Researcher: The target is aminoglycoside N(6')-acetyltransferase type 1 from Bacillota: MKIIYETIPCTEAYLDDLTSMAIDLWPENEFDELKASFEKLITSKKDRVFIAILEDLPIGFVHVSVRSDYVEGSSSTPVGYIEGVYVCPEFRKKRVSKALIEKAEYWAKGMGCTELASDVIQDNESSILFHKSIGFREVNRIVCFIKDIEV

The starting design is a 65-residue minibinder: DDELQIARLRVLARRLERFPPDSPEAERAMRIADSFRSSSPEFRRQYRRLRQLYEEAKRARAARR

Modelled complex:
Amino acid sequence: MKIIYETIPCTEAYLDDLTSMAIDLWPENEFDELKASFEKLITSKKDRVFIAILEDLPIGFVHVSVRSDYVEGSSSTPVGYIEGVYVCPEFRKKRVSKALIEKAEYWAKGMGCTELASDVIQDNESSILFHKSIGFREVNRIVCFIKDIEV
Amino acid sequence: DDELQIARLRVLARRLERFPPDSPEAERAMRIADSFRSSSPEFRRQYRRLRQLYEEAKRARAARR
């Protein structure tokens, strides 16, 4: 039997699971600080978090937002923006991530968006290939510079 | 199946390592793990590790009082 999971909006009941998964994605964050951010975010009008649940165990999430400022490569406003997408390595399959993105896309459409955007660090080849496989096109790559300011 | 249940135990252990000591999600994690049935040595090792993490969290919570 194949793995059966469902994708639902995240609620407070899953905040610790969500926060743990998000630390897997962004390991530089402190648990309590990130959890507090998600508490605000899951009730925000401009954001939505969906989780993929396998028999009461969250195995992935997506955070989508509505952006009204400039989005690289966009031709409309507002734009749906994938802020993060994650699936546990033990369950990492194109179908789970695709289902999460489809939920995010449907939500963004209901918010009045006609475009969905995302970004990937350029050495993440698997994510680049994944995005292309589900209909995204690469629109730019950037080189970032930073300099300390002497006092 | 056994491989699926072992994968789920690994996920649960990773969650328990990060959960705050008083997290209600820790109790759900153990309920999920206790629903699994396997006699394999790998399953038993993973379950034992998970149980140890859970008991450590409970002790840390009690010590804070």
């Amino acid at each position: 039997m194949k793995i059966i999971y469902e994708t639902i909006p995240c609620t407070e009941a899953y905040l610790d699971d969500l926060t743990s998964m998000a630390i897997d994605l962004w390991p530089e964050n402190e648990f309590d600080e990130l959890k507090a951010s998600f508490e605000k975010l899951i009730t925000s009008k401009k954001d939505r978090v969906f989780i993929a649940i396998l028999e009461d165990l969250p195995i992935g999430f997506v955070h989508v937002s509505v952006r009204s400022d400039y989005v690289e490569g966009s031709s409309s406003t507002p734009v749906g923006y994938i802020e993060g997408v994650y699936v546990c390595p033990e369950f990492r399959k194109k179908r789970v991530s695709k289902a999460l993105i489809e939920k995010a896309e449907y939500w963004a459409k209901g918010m009045g968006c006609t475009e969905l955007a995302s970004d990937v660090i350029q050495d993440n080849e698997s994510s680049i290939l994944f995005h292309k496989s589900i209909g995204f096109r690469e629109v730019n790559r950037i080189v970032c510079f930073i300099k300390d300011i002497e006092v | 199946d056994d491989e699926l249940q072992i994968a789920r135990l690994r996920v649960l252990a990773r969650r328990l390592e990060r959960f705050p000591p008083d997290s209600p999600e820790a109790e759900r994690a153990m309920r999920i793990a206790d629903s699994f049935r396997s006699s394999s040595p790998e399953f038993r090792r993973q379950y034992r590790r998970l149980r140890q993490l859970y008991e450590e969290a409970k002790r840390a919570r009690a010590a804070r009082r």

How does it sit?

Modeller: Its first helix lies across the target's L57, C88, E90 and F91, with arginines pairing with target acids. The following loop and second helix cover the target's D16, D17, F31 and D56. Every structure here, and every gain, loss or lack of change, is calculated rather than measured.

Researcher: What does E25H do in the binder's second helix?

Modeller: E25 packs on target D16 and hydrogen-bonds to its backbone, close to the like charges of D16 and D17. Predicted binding is essentially unchanged. Histidine keeps the packing and removes the charge clash but loses the hydrogen bond, so the effects may cancel.

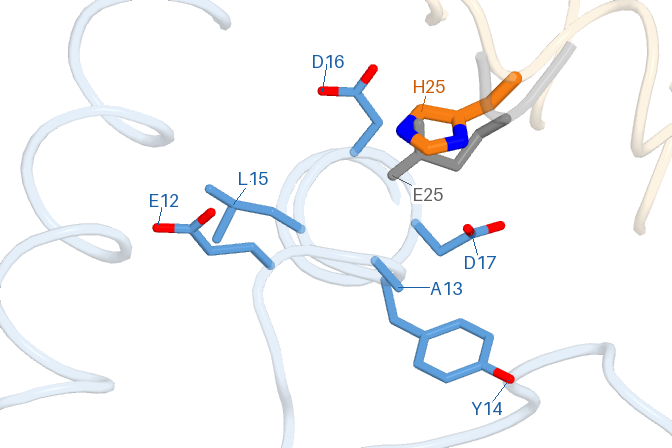
E25H near target D16 and D17, with the old side chain gray, the new one orange and target residues blue. In every panel, a dashed line is a polar contact in that particular model; the text counts only contacts that most of the models share.

Researcher: And L12Y, in the first helix?

Modeller: L12 rests against target L57. The mutation is predicted to make little difference. Tyrosine rests there too, and its larger ring finds no new partner.

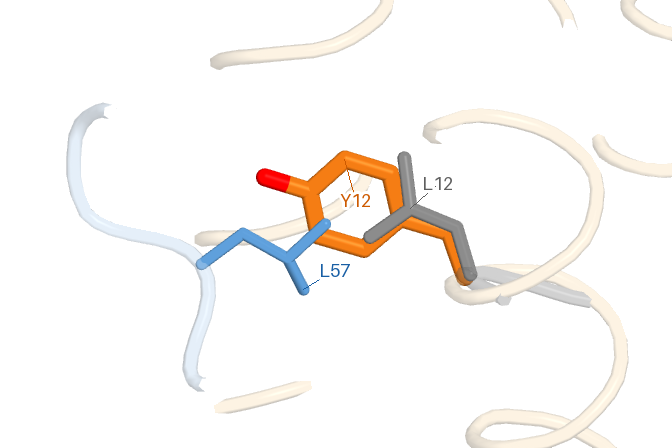
L12Y beside target L57.

Researcher: What about its neighbour, with V11F?

Modeller: V11 nestles among target L57, C88, E90 and F91. Phenylalanine brings a large predicted loss, and the binder has no reliable placement. The ring is probably too big for the space valine fills.

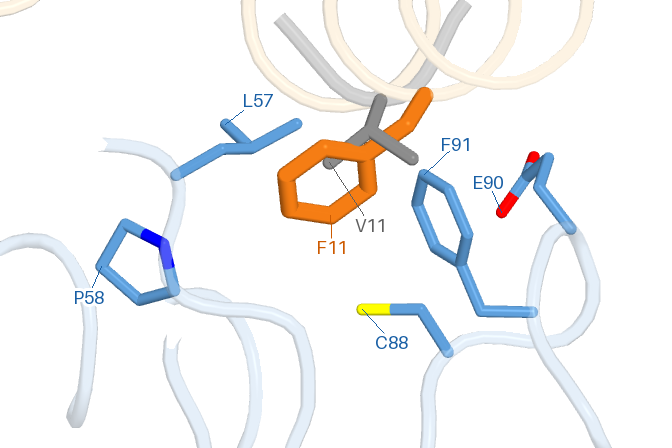
V11F among target L57, P58, C88, E90 and F91.

Researcher: How does A7H fare, a turn earlier?

Modeller: A7 lies against target E90 and F91. The mutation is expected to reduce affinity sharply. Histidine touches the same residues, so the contacts don't explain it, though its bulk may keep the helix from seating closely.

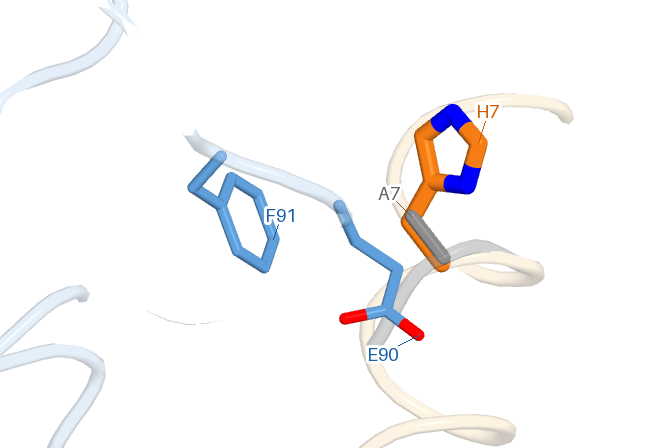
A7H against target E90 and F91.

Researcher: And R14W, on the same helix?

Modeller: R14 forms salt bridges with target D24 and E90. Tryptophan is predicted to weaken binding greatly, leaving the binder's position uncertain. A rigid, neutral ring cannot pair with those acids, which is the likely cost.

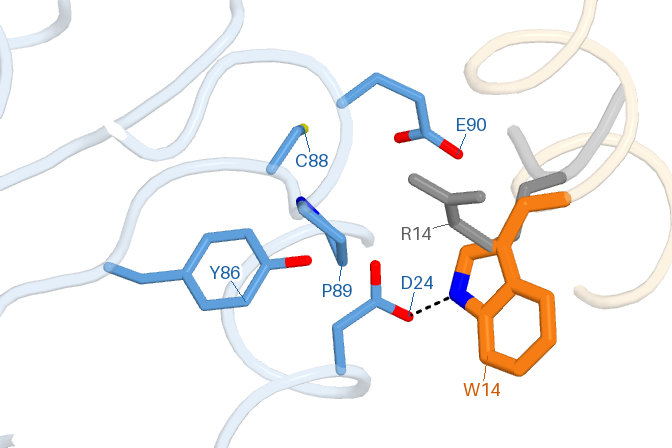
R14W near target D24, Y86 and E90.

Researcher: What happens in the loop with F19Q?

Modeller: F19 packs against target D16 and D17. Predicted binding holds about level. Glutamine hydrogen-bonds to target S20 and touches F31, while binder R18 loses its contacts with both, so this looks like an even trade.

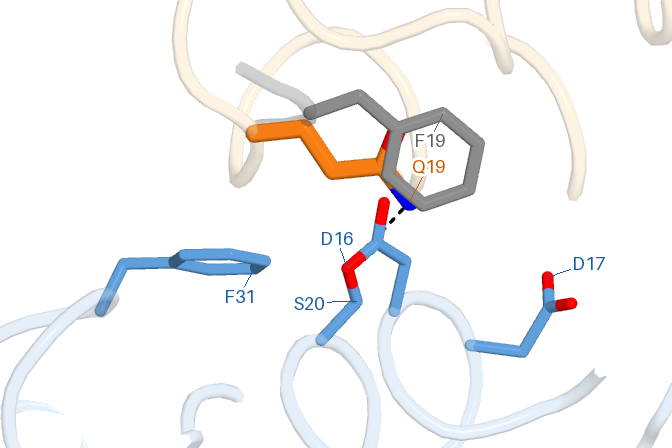
F19Q with target D16, D17, S20 and F31.

Researcher: What does R28E do in the second helix?

Modeller: R28 forms a salt bridge with target D17, hydrogen-bonds to the A13 backbone and packs on Y14 and D56. The predicted loss is large, and no dependable binding arrangement emerges. Glutamate would put negative charge between target D17 and D56, which probably repel it.

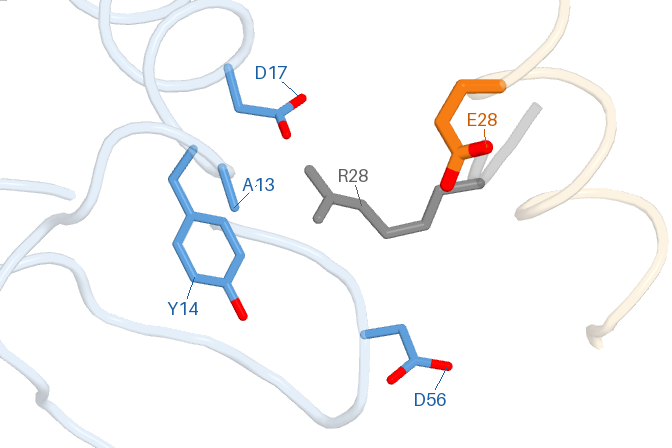
R28E near target A13, Y14, D17 and D56.

Researcher: And R10Q, back in the first helix?

Modeller: R10 only grazes target E90. Expected affinity stays much the same. Glutamine grazes it too, suggesting that the charge contributes little here.

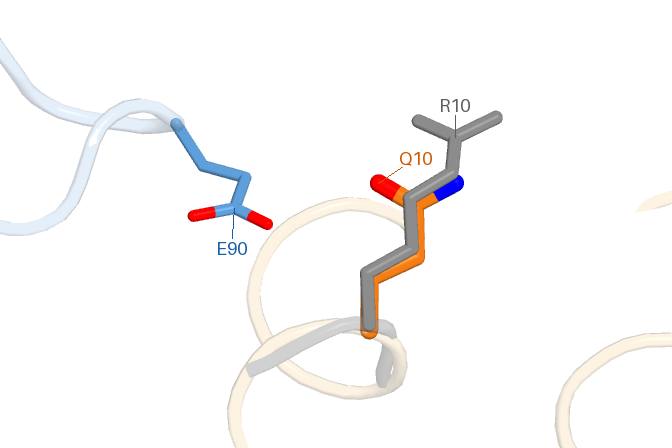
R10Q beside target E90.

Researcher: How about R15H, near that helix's end?

Modeller: R15 forms a salt bridge with target D17, packs on M21 and hydrogen-bonds to the P58 backbone. With histidine, predicted binding is reduced. The ring gives up those contacts to pack on and hydrogen-bond to target S20, and binder I32 loses touch with target L57. The exchange apparently doesn't pay.

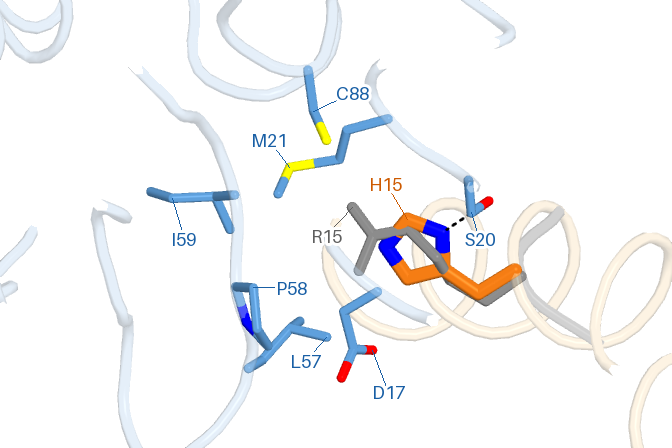
R15H with target D17, S20, M21 and P58.

Researcher: What about I32M, in the second helix?

Modeller: I32 leans on target D56 and L57. The result is neither a predicted gain nor a loss. Methionine covers the same residues, so either hydrophobic shape seems to serve.

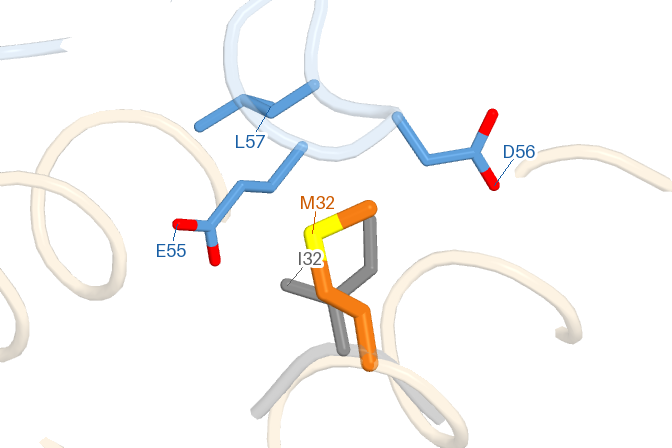
I32M near target E55, D56 and L57.

Researcher: And R15N?

Modeller: This again replaces the arginine that reaches target D17, M21 and P58. It is predicted to strengthen binding, and the variant becomes the current lead. Asparagine hydrogen-bonds to target S20, while binder R10 settles against target E90 and binder R28 gains a hydrogen bond to the target's D56 backbone. Histidine also reaches S20, so that bond alone is no explanation. The smaller amide may simply fit better.

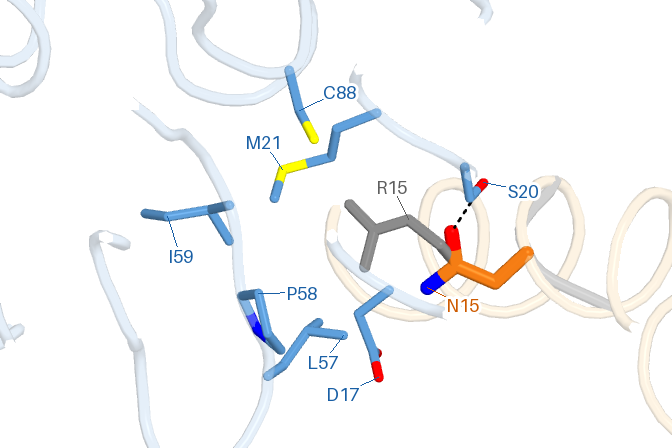
R15N with target D17, S20, M21 and P58.

Researcher: With N15 in place, what does R28H do?

Modeller: In the current lead, R28 pairs with target D17, packs on Y14 and hydrogen-bonds to the backbones of A13 and D56. Histidine gives a predicted loss. It merely brushes D56, and a new hydrogen bond from binder N15 to target D17 doesn't make up the difference. Taken with R28E, this suggests that arginine's reach and positive charge matter here.

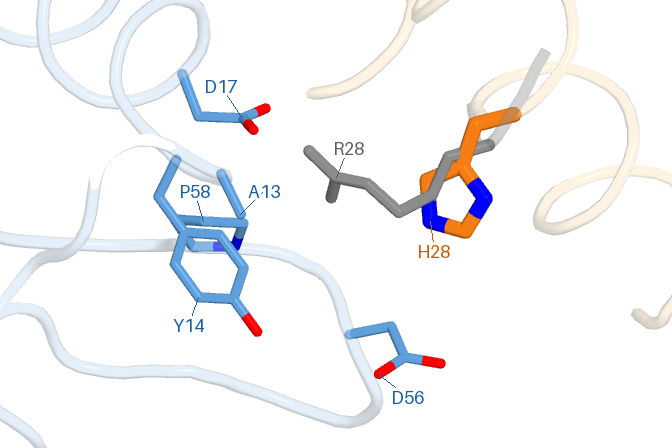
R28H near target A13, Y14, D17 and D56.

Researcher: And D2A, at the start of the first helix?

Modeller: D2 has no lasting contact with the target. Predicted binding is about the same. Alanine makes none either, as suits a position outside the interface.

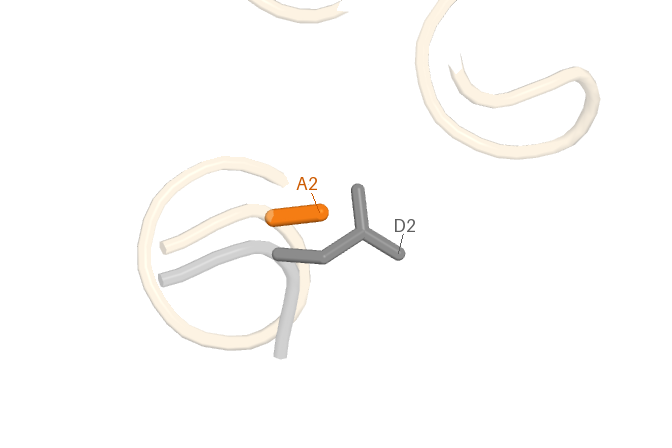
D2A, with no target residue near enough to draw.

Researcher: What about E25S?

Modeller: In the current lead, E25 packs on target D16 and still sits near the negative charges of D16 and D17. Serine is expected to enhance affinity, so this variant, with N15 retained, becomes the current lead. S25 both packs on D16 and hydrogen-bonds to it. Histidine also removes the charge, with no predicted gain in the starting design, so the benefit may need a small hydrogen-bond donor as well as relief from repulsion.

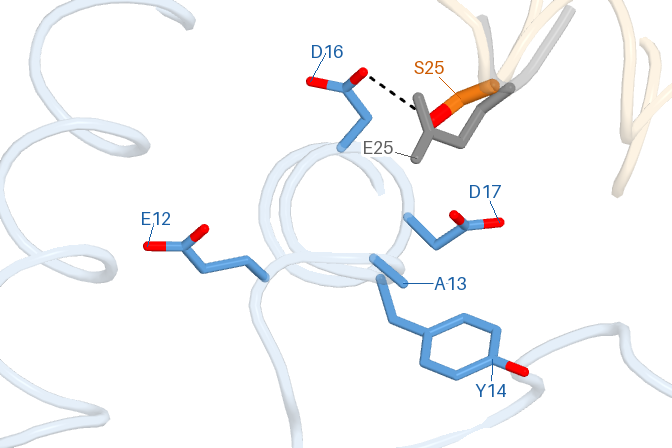
E25S near target D16 and D17.

Researcher: How does P20K fare in the loop?

Modeller: P20 rests on target F31. Predicted binding is greatly reduced, and the complex cannot be placed with confidence. Proline restricts the backbone, so a flexible lysine may cost the loop its shape along with that hydrophobic contact.

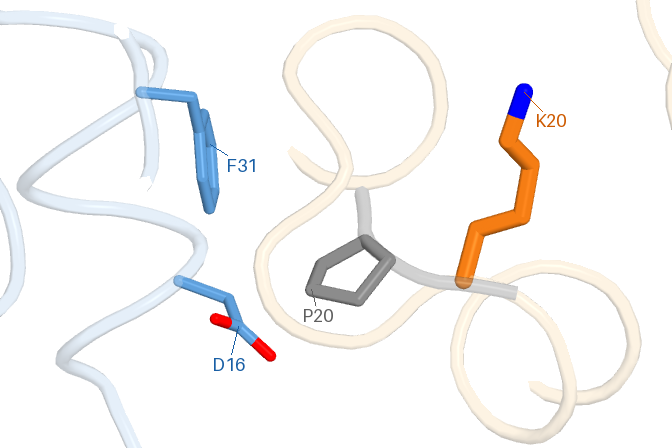
P20K laid onto the earlier design's pose, near target D16 and F31.

Researcher: And R44D, in the third helix?

Modeller: R44 makes no steady contact with the target. Reversing its charge leaves expected affinity roughly where it is. Aspartate also stays clear, probably too far from the target's acids to matter.

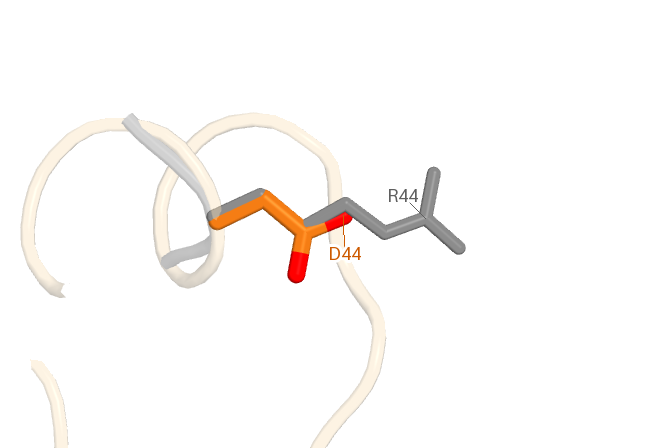
R44D, with no target residue within drawing range.

Researcher: What does R10A do?

Modeller: In the current lead, R10 packs on target E90. No real change in binding is predicted. Alanine still touches E90, although binder S23 loses its hydrogen bond to target D16. As with glutamine, the arginine seems dispensable.

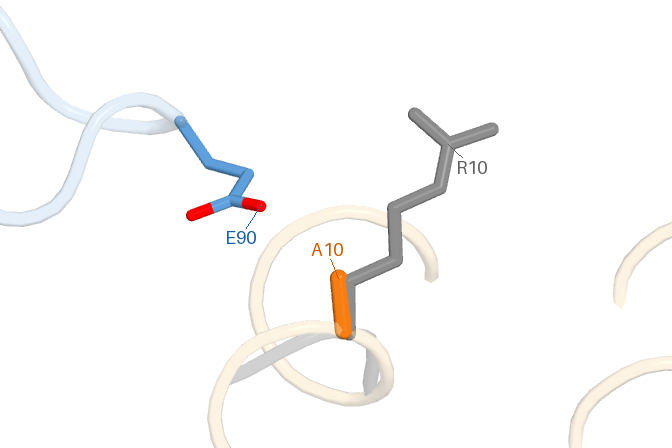
R10A beside target E90.

Researcher: And R64A, at the end of the third helix?

Modeller: R64 doesn't engage the target in any lasting way. The mutation is predicted to be neutral. Alanine is likewise out of contact, so the interface has little to register.

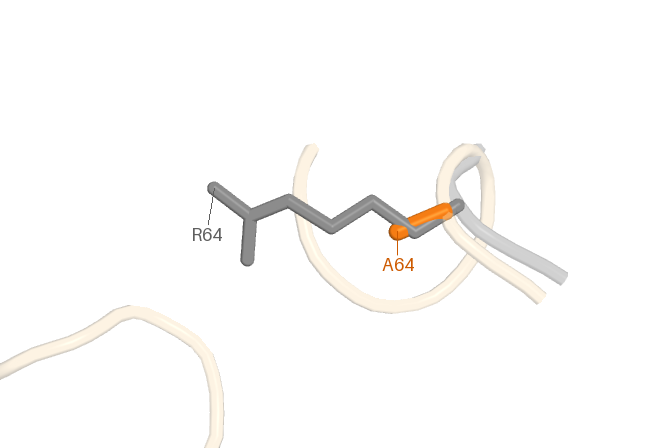
R64A, with no target residue close enough to show.

Researcher: Which design comes out best overall?

Modeller: R15N+E25S, which shows a large predicted gain over the start and has a confidently modelled interface.

Its sequence is: DDELQIARLRVLARNLERFPPDSPSAERAMRIADSFRSSSPEFRRQYRRLRQLYEEAKRARAARR

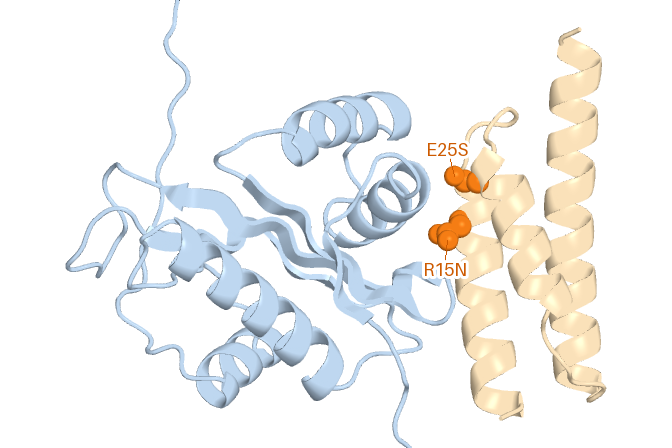
The final complex, with the target pale blue, the binder pale orange and the changed side chains, N15 and S25, as orange spheres.

Researcher: So what does this target want from a binder?

Modeller: The predictions favor a close-fitting helix over the target's L57, C88, E90 and F91, with small side chains at binder positions 7 and 11, here alanine and valine. Binder L4 and R8 extend that contact, while positions 12 and 32 accept other hydrophobic residues against target L57.

They also favor arginines that pair with the target's acids: binder R14 with D24 and E90, and binder R28 with D17 and D56. Binder R8 and R18 form salt bridges too, though no variant tests them. Positive charge isn't preferred everywhere, since compact, neutral hydrogen-bonding residues do best at binder position 15, with asparagine facing target S20, and position 25, with serine facing target D16. Proline is favored at binder position 20, against target F31.

The changes to avoid, going by the predictions, are rings at binder positions 7, 11, 14 and 15, lysine at 20, and an acid or a shorter side chain at 28. Binder positions 2, 10, 19, 44 and 64 tolerate the mutations tried but offer no predicted gain.